The target was the UvrD-like helicase C-terminal domain-containing protein from Sutterella.

Target sequence (possibly one domain of the protein): MEEEPYLREVFVGITRAKTRLRIHHGPGAFLPHAQLAGLAFVECSDETRLWPPAEVLQMSLGHDGLFLDYFISRQRLIEKLHSGQKLIPRDFELFCRTEGGGEASVARFSKKAREDIASILAGGYVMSEASVRVMVYWRKKDSDADTLILLPDLVFRRRE

Starting binder sequence, the first parent: RILRITLKDRRGNEFIVEVPLDDLPEDTYIIYLRFRLPNGPDYYISFRIVNEDFVPESAVAYDGNKPIFPDSVRAEIDDD

Here is the predicted structure of the unmutated complex.
Amino acid sequence: MEEEPYLREVFVGITRAKTRLRIHHGPGAFLPHAQLAGLAFVECSDETRLWPPAEVLQMSLGHDGLFLDYFISRQRLIEKLHSGQKLIPRDFELFCRTEGGGEASVARFSKKAREDIASILAGGYVMSEASVRVMVYWRKKDSDADTLILLPDLVFRRRE
Amino acid sequence: RILRITLKDRRGNEFIVEVPLDDLPEDTYIIYLRFRLPNGPDYYISFRIVNEDFVPESAVAYDGNKPIFPDSVRAEIDDD
């Protein structure tokens, strides 16, 4: 029994907060990040059922999910990335593999995103995958230079 | 609102990239997309923002030092 209404509702709320989260579970389930502003869950009490928590959550971060200034020191690494490339999530940062076989940090989550992510982790999930969704040039206010940034997609899976 | 970019390569393949406008930083003047087609080159695509419209500026890939151009690149803004 797949119920698309919950996916639409979460998507709209995350878009307003410049973060997208896709939830795959039935109606009536409470989302693990209760701090989404502006969301109200209205339940039909005569037909409401408890559903199991979602096994997979997907989160698309916008610019406010990232520490944009961190990208400034990472340009040599980021210039080699492309959309769809897998990243390694570690300690609220995203790493890429380097040509020498090592790993290097290319993105750092903002304070706002860390709070949302921490709520998901506390809900019994692990961040299992990350990837580059899109890369854009951003010009920091009062700067003469453009900075290439990445916007990631994150996947959380239920811890067993 | 969603920015949808459609690239058609010269082999007739069509590729679509969608970016919610709210995901972009404020003061974005140029959107630069870099992505790799399956078994294909990396495309570098840029758009300049003019009066809230995205105007294609360039779209090119390289095979060594040879430029490869797509058949077309379009940018559209859809409401959601």

Every structure and every effect on binding described here was computed, not measured in a laboratory.

D27G/E57V vs. the parent, predicted binding: a tie. The parent therefore stayed as it was. Binder residue D27 sat in the loop leading into strand 3, where its acidic side chain made only slight contact with the target's R139. With glycine there, the binder's backbone formed a hydrogen bond with the backbone of R139. Nearby, the backbone of binder residue E26 gained a hydrogen bond to W138, and T28 came to rest against V136. E57, on strand 5, had no steady contact with the target as either glutamate or valine. The added contacts brought no predicted gain overall, and nothing in the model explained why.

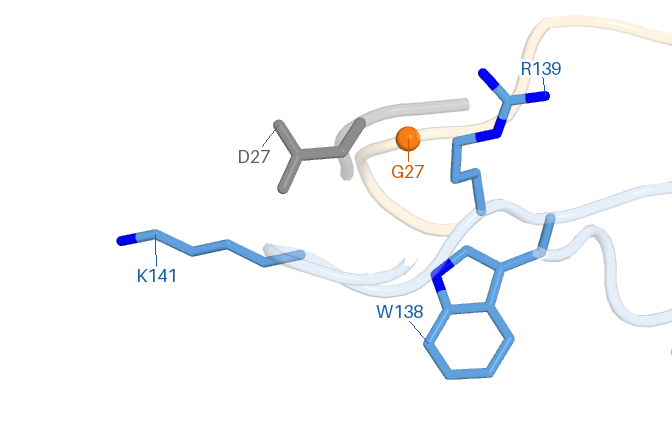
Close-up of D27G, with the old side chain in gray, the new one in orange and target residues W138, R139 and K141 in blue. Each close-up shows one of several predicted models, with close polar atoms joined by dashes; the text follows the consensus of the predictions, so the two can differ.

The effect of Y29V/Y44D on binding was predicted to be favorable, by a plain margin, and the design became the new parent with both mutations. Y29 opened strand 3 of the binder and had packed its aromatic ring on the target's R139. The smaller valine kept only a light touch there. Y44, on strand 4, met nothing on the target before or after it became aspartate. The binder also lost a hydrogen bond from the backbone of R34 to S83. The design thus improved while its visible contacts thinned, so the contacts did not account for the gain, and it could not be assigned to either mutation.

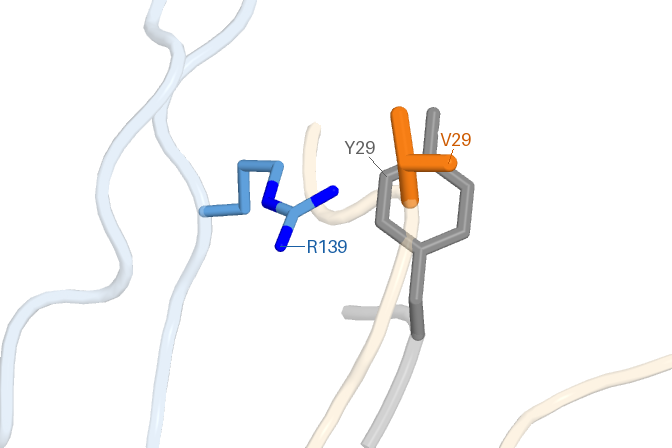
Close-up of Y29V beside target residue R139.

For the P25T/L33I design, the predicted strength of binding shrank, and by a large margin, so the parent was kept. P25 lay in the loop just before strand 3, and its ring packed against H63, W138 and I149 of the target. L33, within strand 3, made slight contact with M135. The model no longer placed this design reliably on the target, so no new contacts could be read for T25 or I33. Threonine is more polar than proline, which may have suited the largely nonpolar surroundings poorly. With two mutations made together, however, the blame could not be divided.

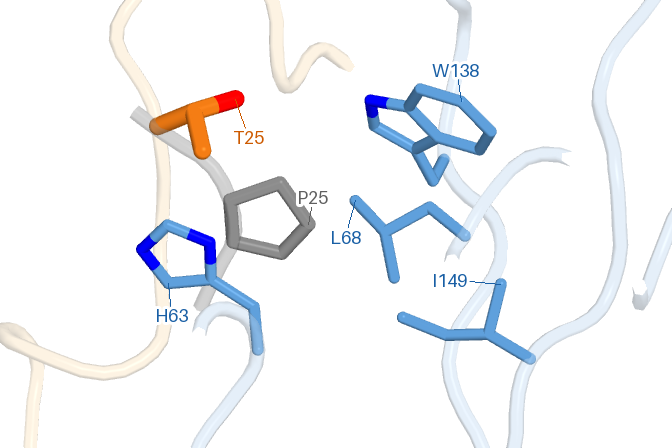
Close-up of P25T laid onto the parent's pose, with target residues H63, L68, W138 and I149.

P25A/Y32F vs. the parent, predicted binding: a large advantage to the parent, which remained in place. P25 again began with its contacts to H63, W138 and I149, while Y32, in the middle of strand 3, packed on the target's Y137. Once more the model gave no dependable placement for the altered binder. Alanine is nonpolar like proline but smaller, so it may have filled the space beside W138 and I149 less well. Phenylalanine kept the aromatic ring of Y32 and lost only its hydroxyl group. That made it the gentler-looking change, but this design could not show whether it was harmless.

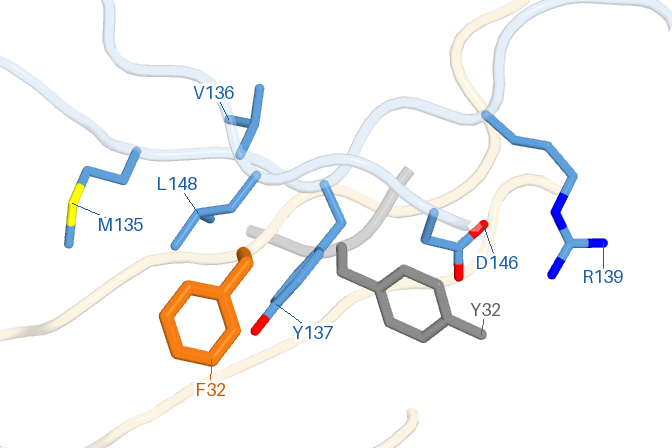
Close-up of Y32F laid onto the parent's pose, with target residues including V136, Y137 and L148.

The effect of L24I/P25A on binding was predicted to be strongly unfavorable, and the parent did not change. L24 sat beside P25 in the same loop and lightly touched the target's H63 and V136. Isoleucine has the same size and greasy character as leucine, with a different branching. P25 again gave up its ring and its contacts with H63, W138 and I149. The binder's position became unreliable in the model, so the fate of the individual contacts was unknown. P25A had now appeared with two different partners, with a large predicted loss each time. That pointed toward position 25 without proving it, since alanine had not been tried there alone.

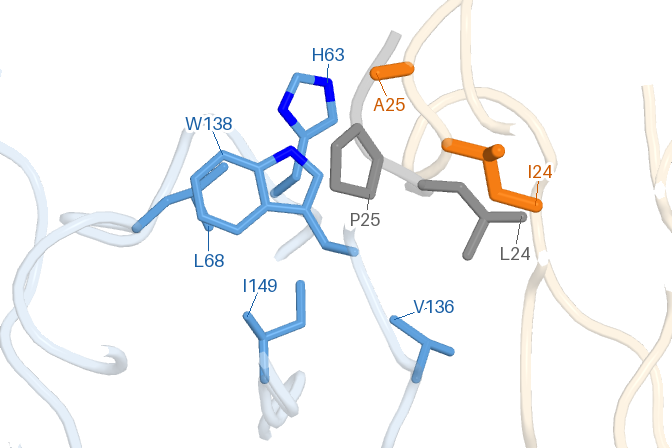
Close-up of L24I/P25A laid onto the parent's pose, with target residues H63, L68, V136, W138 and I149.

For the D22N/P25K design, the predicted strength of binding shrank greatly, leaving the parent in place. D22, in the loop after strand 2, had brushed against H63, and asparagine removed its negative charge at nearly the same size. At position 25, the compact proline that had rested on H63, W138 and I149 gave way to a long, positively charged lysine. No trustworthy placement came out of the model. A charged side chain was probably a poor match for the nonpolar surfaces of W138 and I149, although the loss of charge at D22 could also have contributed.

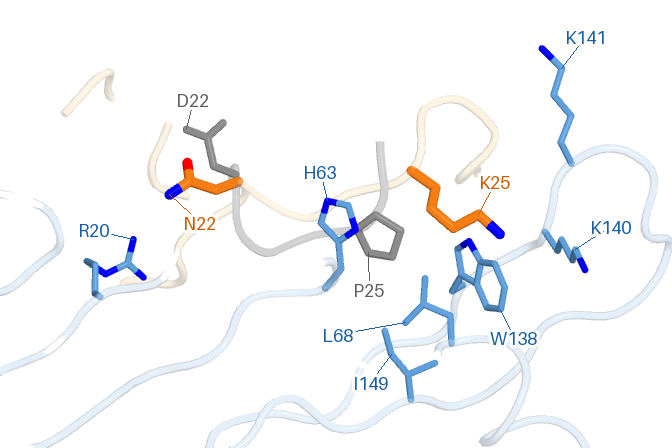
Close-up of D22N/P25K laid onto the parent's pose, with target residues including H63, W138, K140 and I149.

Y32L vs. the parent, predicted binding: a tie. The mutation was not carried forward. Here position 32 was changed alone, which made the result easier to read. Y32 had packed its ring on the target's Y137. L32 instead packed on M135 and L148, and the binder's backbone at this position hydrogen-bonded with the backbone of M135. Leucine is nonpolar, so it probably found adequate company in M135 and L148 after the aromatic contact was gone. An aromatic ring at position 32 therefore did not appear to be essential.

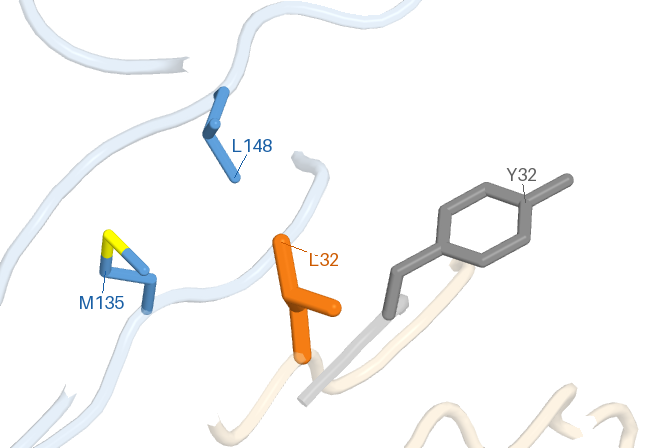
Close-up of Y32L, with target residues M135 and L148.

The effect of I30G/I31V on binding was predicted to be null, and the parent stayed the same. Both residues belonged to strand 3. I30 had only grazed the target's Y137, whereas G30 formed a backbone-to-backbone hydrogen bond with it. I31 had packed on V136, and the slightly smaller V31 settled for light contact with V134, M135, V136 and Y137. One plausible reading was that the new backbone bond offset the looser packing, but the two mutations were not separated.

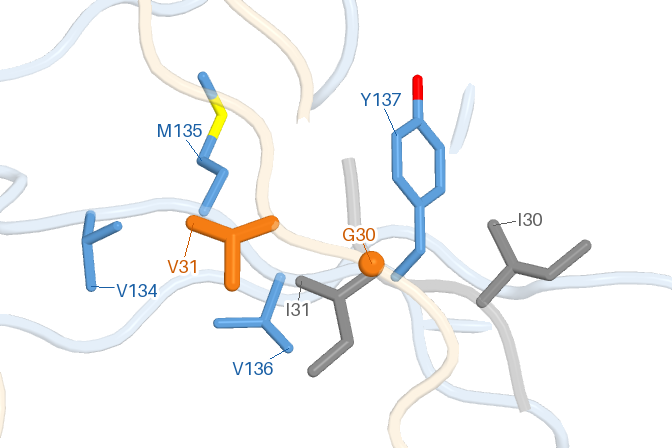
Close-up of I30G/I31V, with target residues V134, M135, V136 and Y137.

For the D27G/R36L design, the predicted strength of binding grew by a plain margin, and both mutations passed into the new parent. D27 had lightly touched W138, R139 and K141. As before, glycine at this position came with a backbone-to-backbone hydrogen bond to R139. R36, in the loop after strand 3, had packed on H82, while L36 made only slight contact with G84. Elsewhere, P25 now also packed on V136, and R34 gained hydrogen bonds to H82 and, through its backbone, to S83. D27G had tied when paired with E57V in an earlier parent, so R36L may have mattered here, but it was not tested alone.

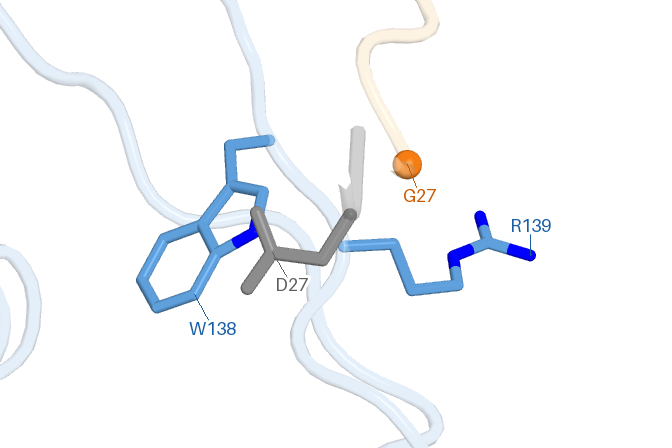
Close-up of D27G, with target residues W138 and R139.

P25N/R34T vs. the parent, predicted binding: a large advantage to the parent, so neither mutation was kept. P25 was by now packed among H63, L68, V136, W138 and I149. R34, on strand 3, packed on H82 and S83, hydrogen-bonded to H82 and made a backbone hydrogen bond to S83. The model could not settle the changed binder on the target. Asparagine is polar where proline is not, and threonine is too short to replace arginine's reach. Either change could plausibly have hurt, and the design did not tell them apart.

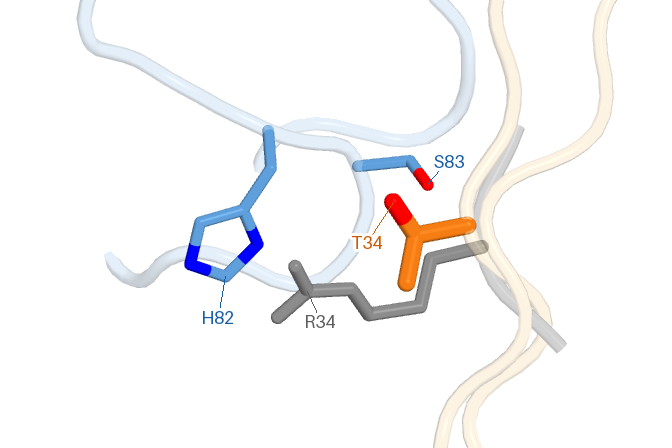
Close-up of R34T laid onto the parent's pose, with target residues H82 and S83.

The effect of L24H/T28L on binding was predicted to be strongly unfavorable, and the parent was retained. L24 had made slight contact with H63, V136 and L151, and T28, just before strand 3, had packed on V136. P25 was untouched this time, yet the binder again lost any reliable position in the model. Histidine is more polar than leucine, which may have sat badly near V136 and L151. T28L added bulk beside V136 and remained an equally open suspect.

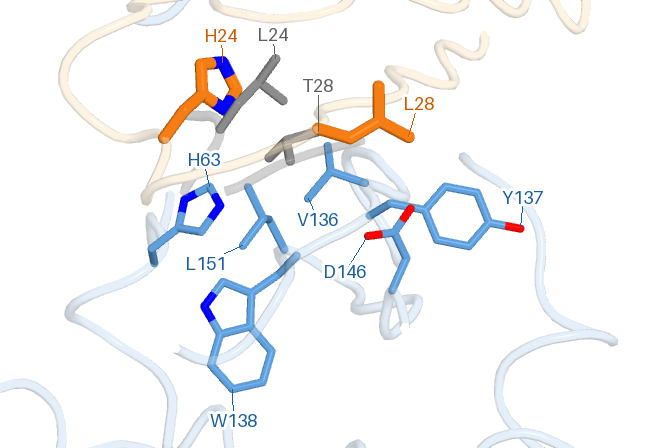
Close-up of L24H/T28L, with target residues including H63, V136, W138 and L151.

For the L33K design, the predicted strength of binding grew by a plain margin, and K33 entered the new parent. As the only mutation, it could be given the credit. L33 had packed on the target's V134. The side chain of K33 instead formed a hydrogen bond to the backbone of R133, something leucine's nonpolar side chain could not do, and this probably helped. Y32 also gained packing on L148, while P25 lost its contact with V136.

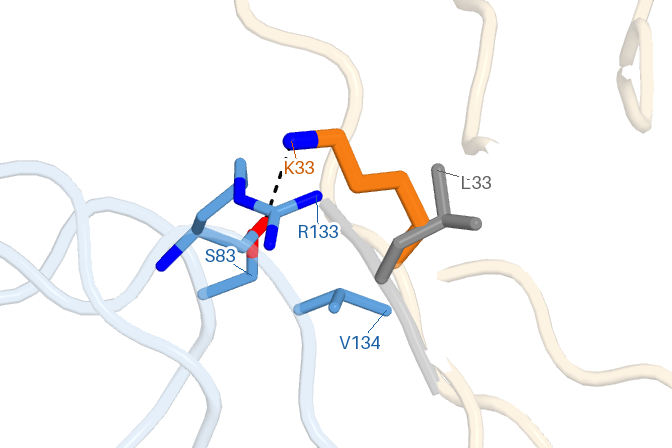
Close-up of L33K, with target residues S83, R133 and V134.

K33Y/R34H vs. the parent, predicted binding: a tie. The parent kept K33 and R34. Tyrosine gave up lysine's hydrogen bond to the backbone of R133 but packed on S83 and V134. H34 still packed on H82 and kept the backbone hydrogen bond to S83, though arginine's side-chain bond to H82 was gone. Y32 also lost its contact with L148. The new packing from Y33 may have made up for the lost bonds, which suggested that lysine was not the only workable choice at position 33.

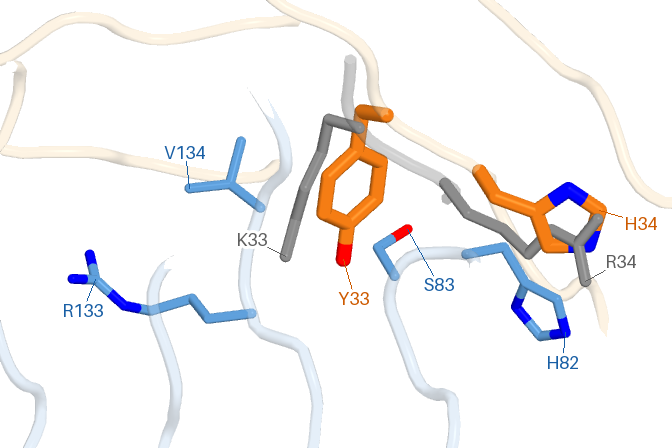
Close-up of K33Y/R34H, with target residues H82, S83, R133 and V134.

The effect of I31V/D71L on binding was predicted to be strongly unfavorable, and the parent was unchanged. I31 had packed on V134 and V136, and the smaller V31 held on to V136 alone. D71, on strand 7, had no steady contact with the target, and neither did L71. R34 lost its hydrogen bond to H82 and its packing on S83. These losses were modest beside so large a predicted drop. I31V had also been part of a tie with I30G, in an earlier parent, so the cause remained unresolved.

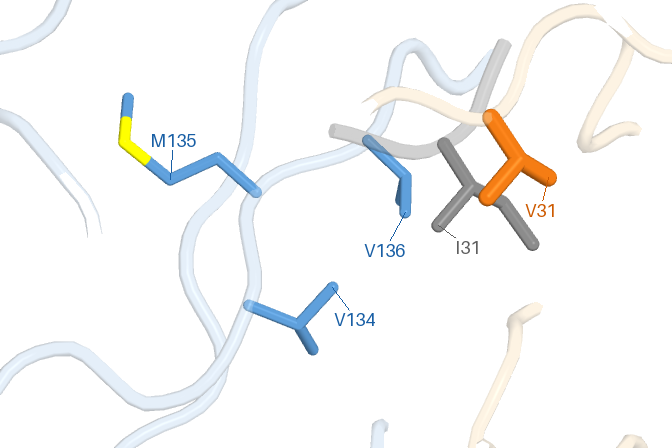
Close-up of I31V, with target residues V134, M135 and V136.

For the V19F/R34K design, the predicted strength of binding persisted, and the parent carried on without either mutation. V19, on strand 2, had barely met R133, and the larger F19 did no more. K34 kept the backbone hydrogen bond to S83 and the packing on that residue, but lost arginine's contacts with H82. K33 gained packing on V134. Lysine shares arginine's positive charge and much of its length, which may be why the exchange was tolerated.

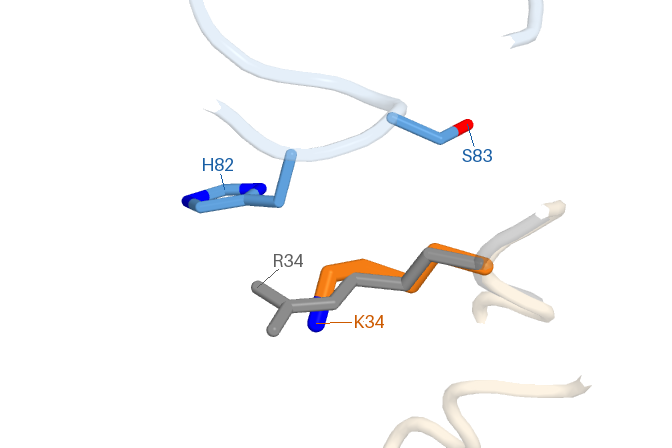
Close-up of R34K, with target residues H82 and S83.

I30A/Y32L vs. the parent, predicted binding: a plain advantage to the variant, which became the new parent. A30 preserved both the backbone hydrogen bond with Y137 and the packing on it. L32 likewise kept its backbone bond with M135 and its packing on M135 and Y137, losing only L148. I31 no longer packed on V136. With contacts merely held or lost, the model did not reveal the source of the gain. Y32L alone had tied in an earlier parent, so I30A, the pairing or the changed background may have been responsible.

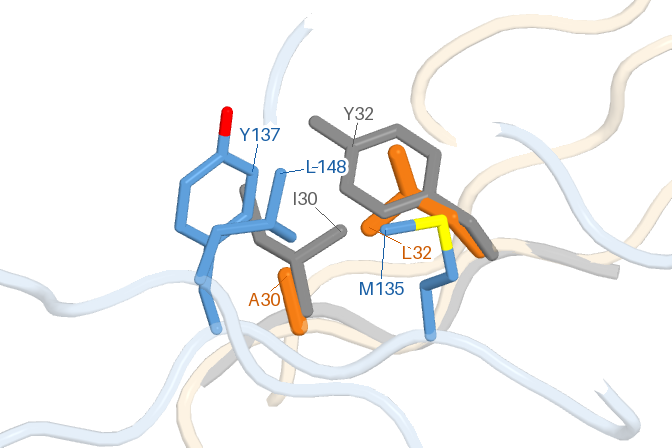
Close-up of I30A/Y32L, with target residues M135, Y137 and L148.

This was the best design overall, with predicted binding far better than that of the starting binder. It combined D27G, Y29V, I30A, Y32L, L33K, R36L and Y44D.

Best binder sequence: RILRITLKDRRGNEFIVEVPLDDLPEGTVAILKRFLLPNGPDYDISFRIVNEDFVPESAVAYDGNKPIFPDSVRAEIDDD

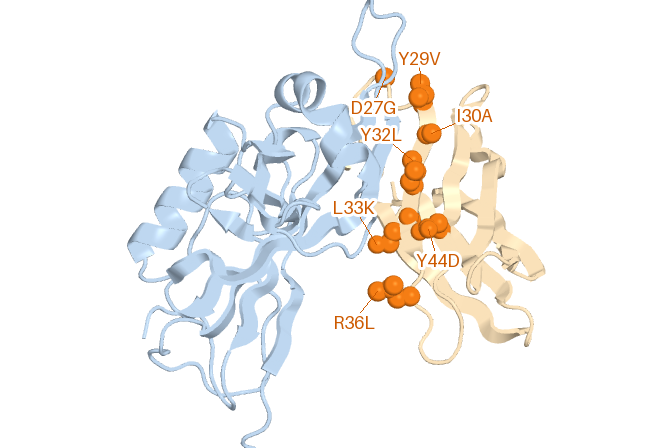
The whole complex of the best design, with the target in pale blue, the binder in pale orange and the side chains that differ from the start as orange spheres.

Taken together, the predictions favored a binder that met this target with a nonpolar loop followed by a strand rich in backbone hydrogen bonds. In the loop, P25 belonged against H63, L68, W138 and I149. Threonine, alanine, lysine and asparagine there all accompanied large predicted losses, though always with a second mutation. D23 was never varied, but its salt bridge with R133 and backbone bond with H63 were present at both start and finish, a good argument for keeping an acid there. L24 and T28 were also best left alone, on less certain evidence. Glycine suited position 27, where it repeatedly came with a backbone bond to R139.

Along strand 3, small nonpolar side chains were favored at positions 29 and 30, beside Y137, and leucine served at 32, near M135 and Y137. Position 33 gave the clearest lesson, because lysine improved the prediction by itself, with a bond to the backbone of R133. At 34, a long, positively charged side chain suited H82 and S83. Lysine and histidine were tolerated there in paired designs, while threonine appeared only in a poor one. Isoleucine was the safer choice at 31, since valine gave mixed results. The main things to avoid were polar, charged or undersized replacements for P25, and reading a lost contact as proof of weaker binding, since two of the predicted gains came with fewer contacts.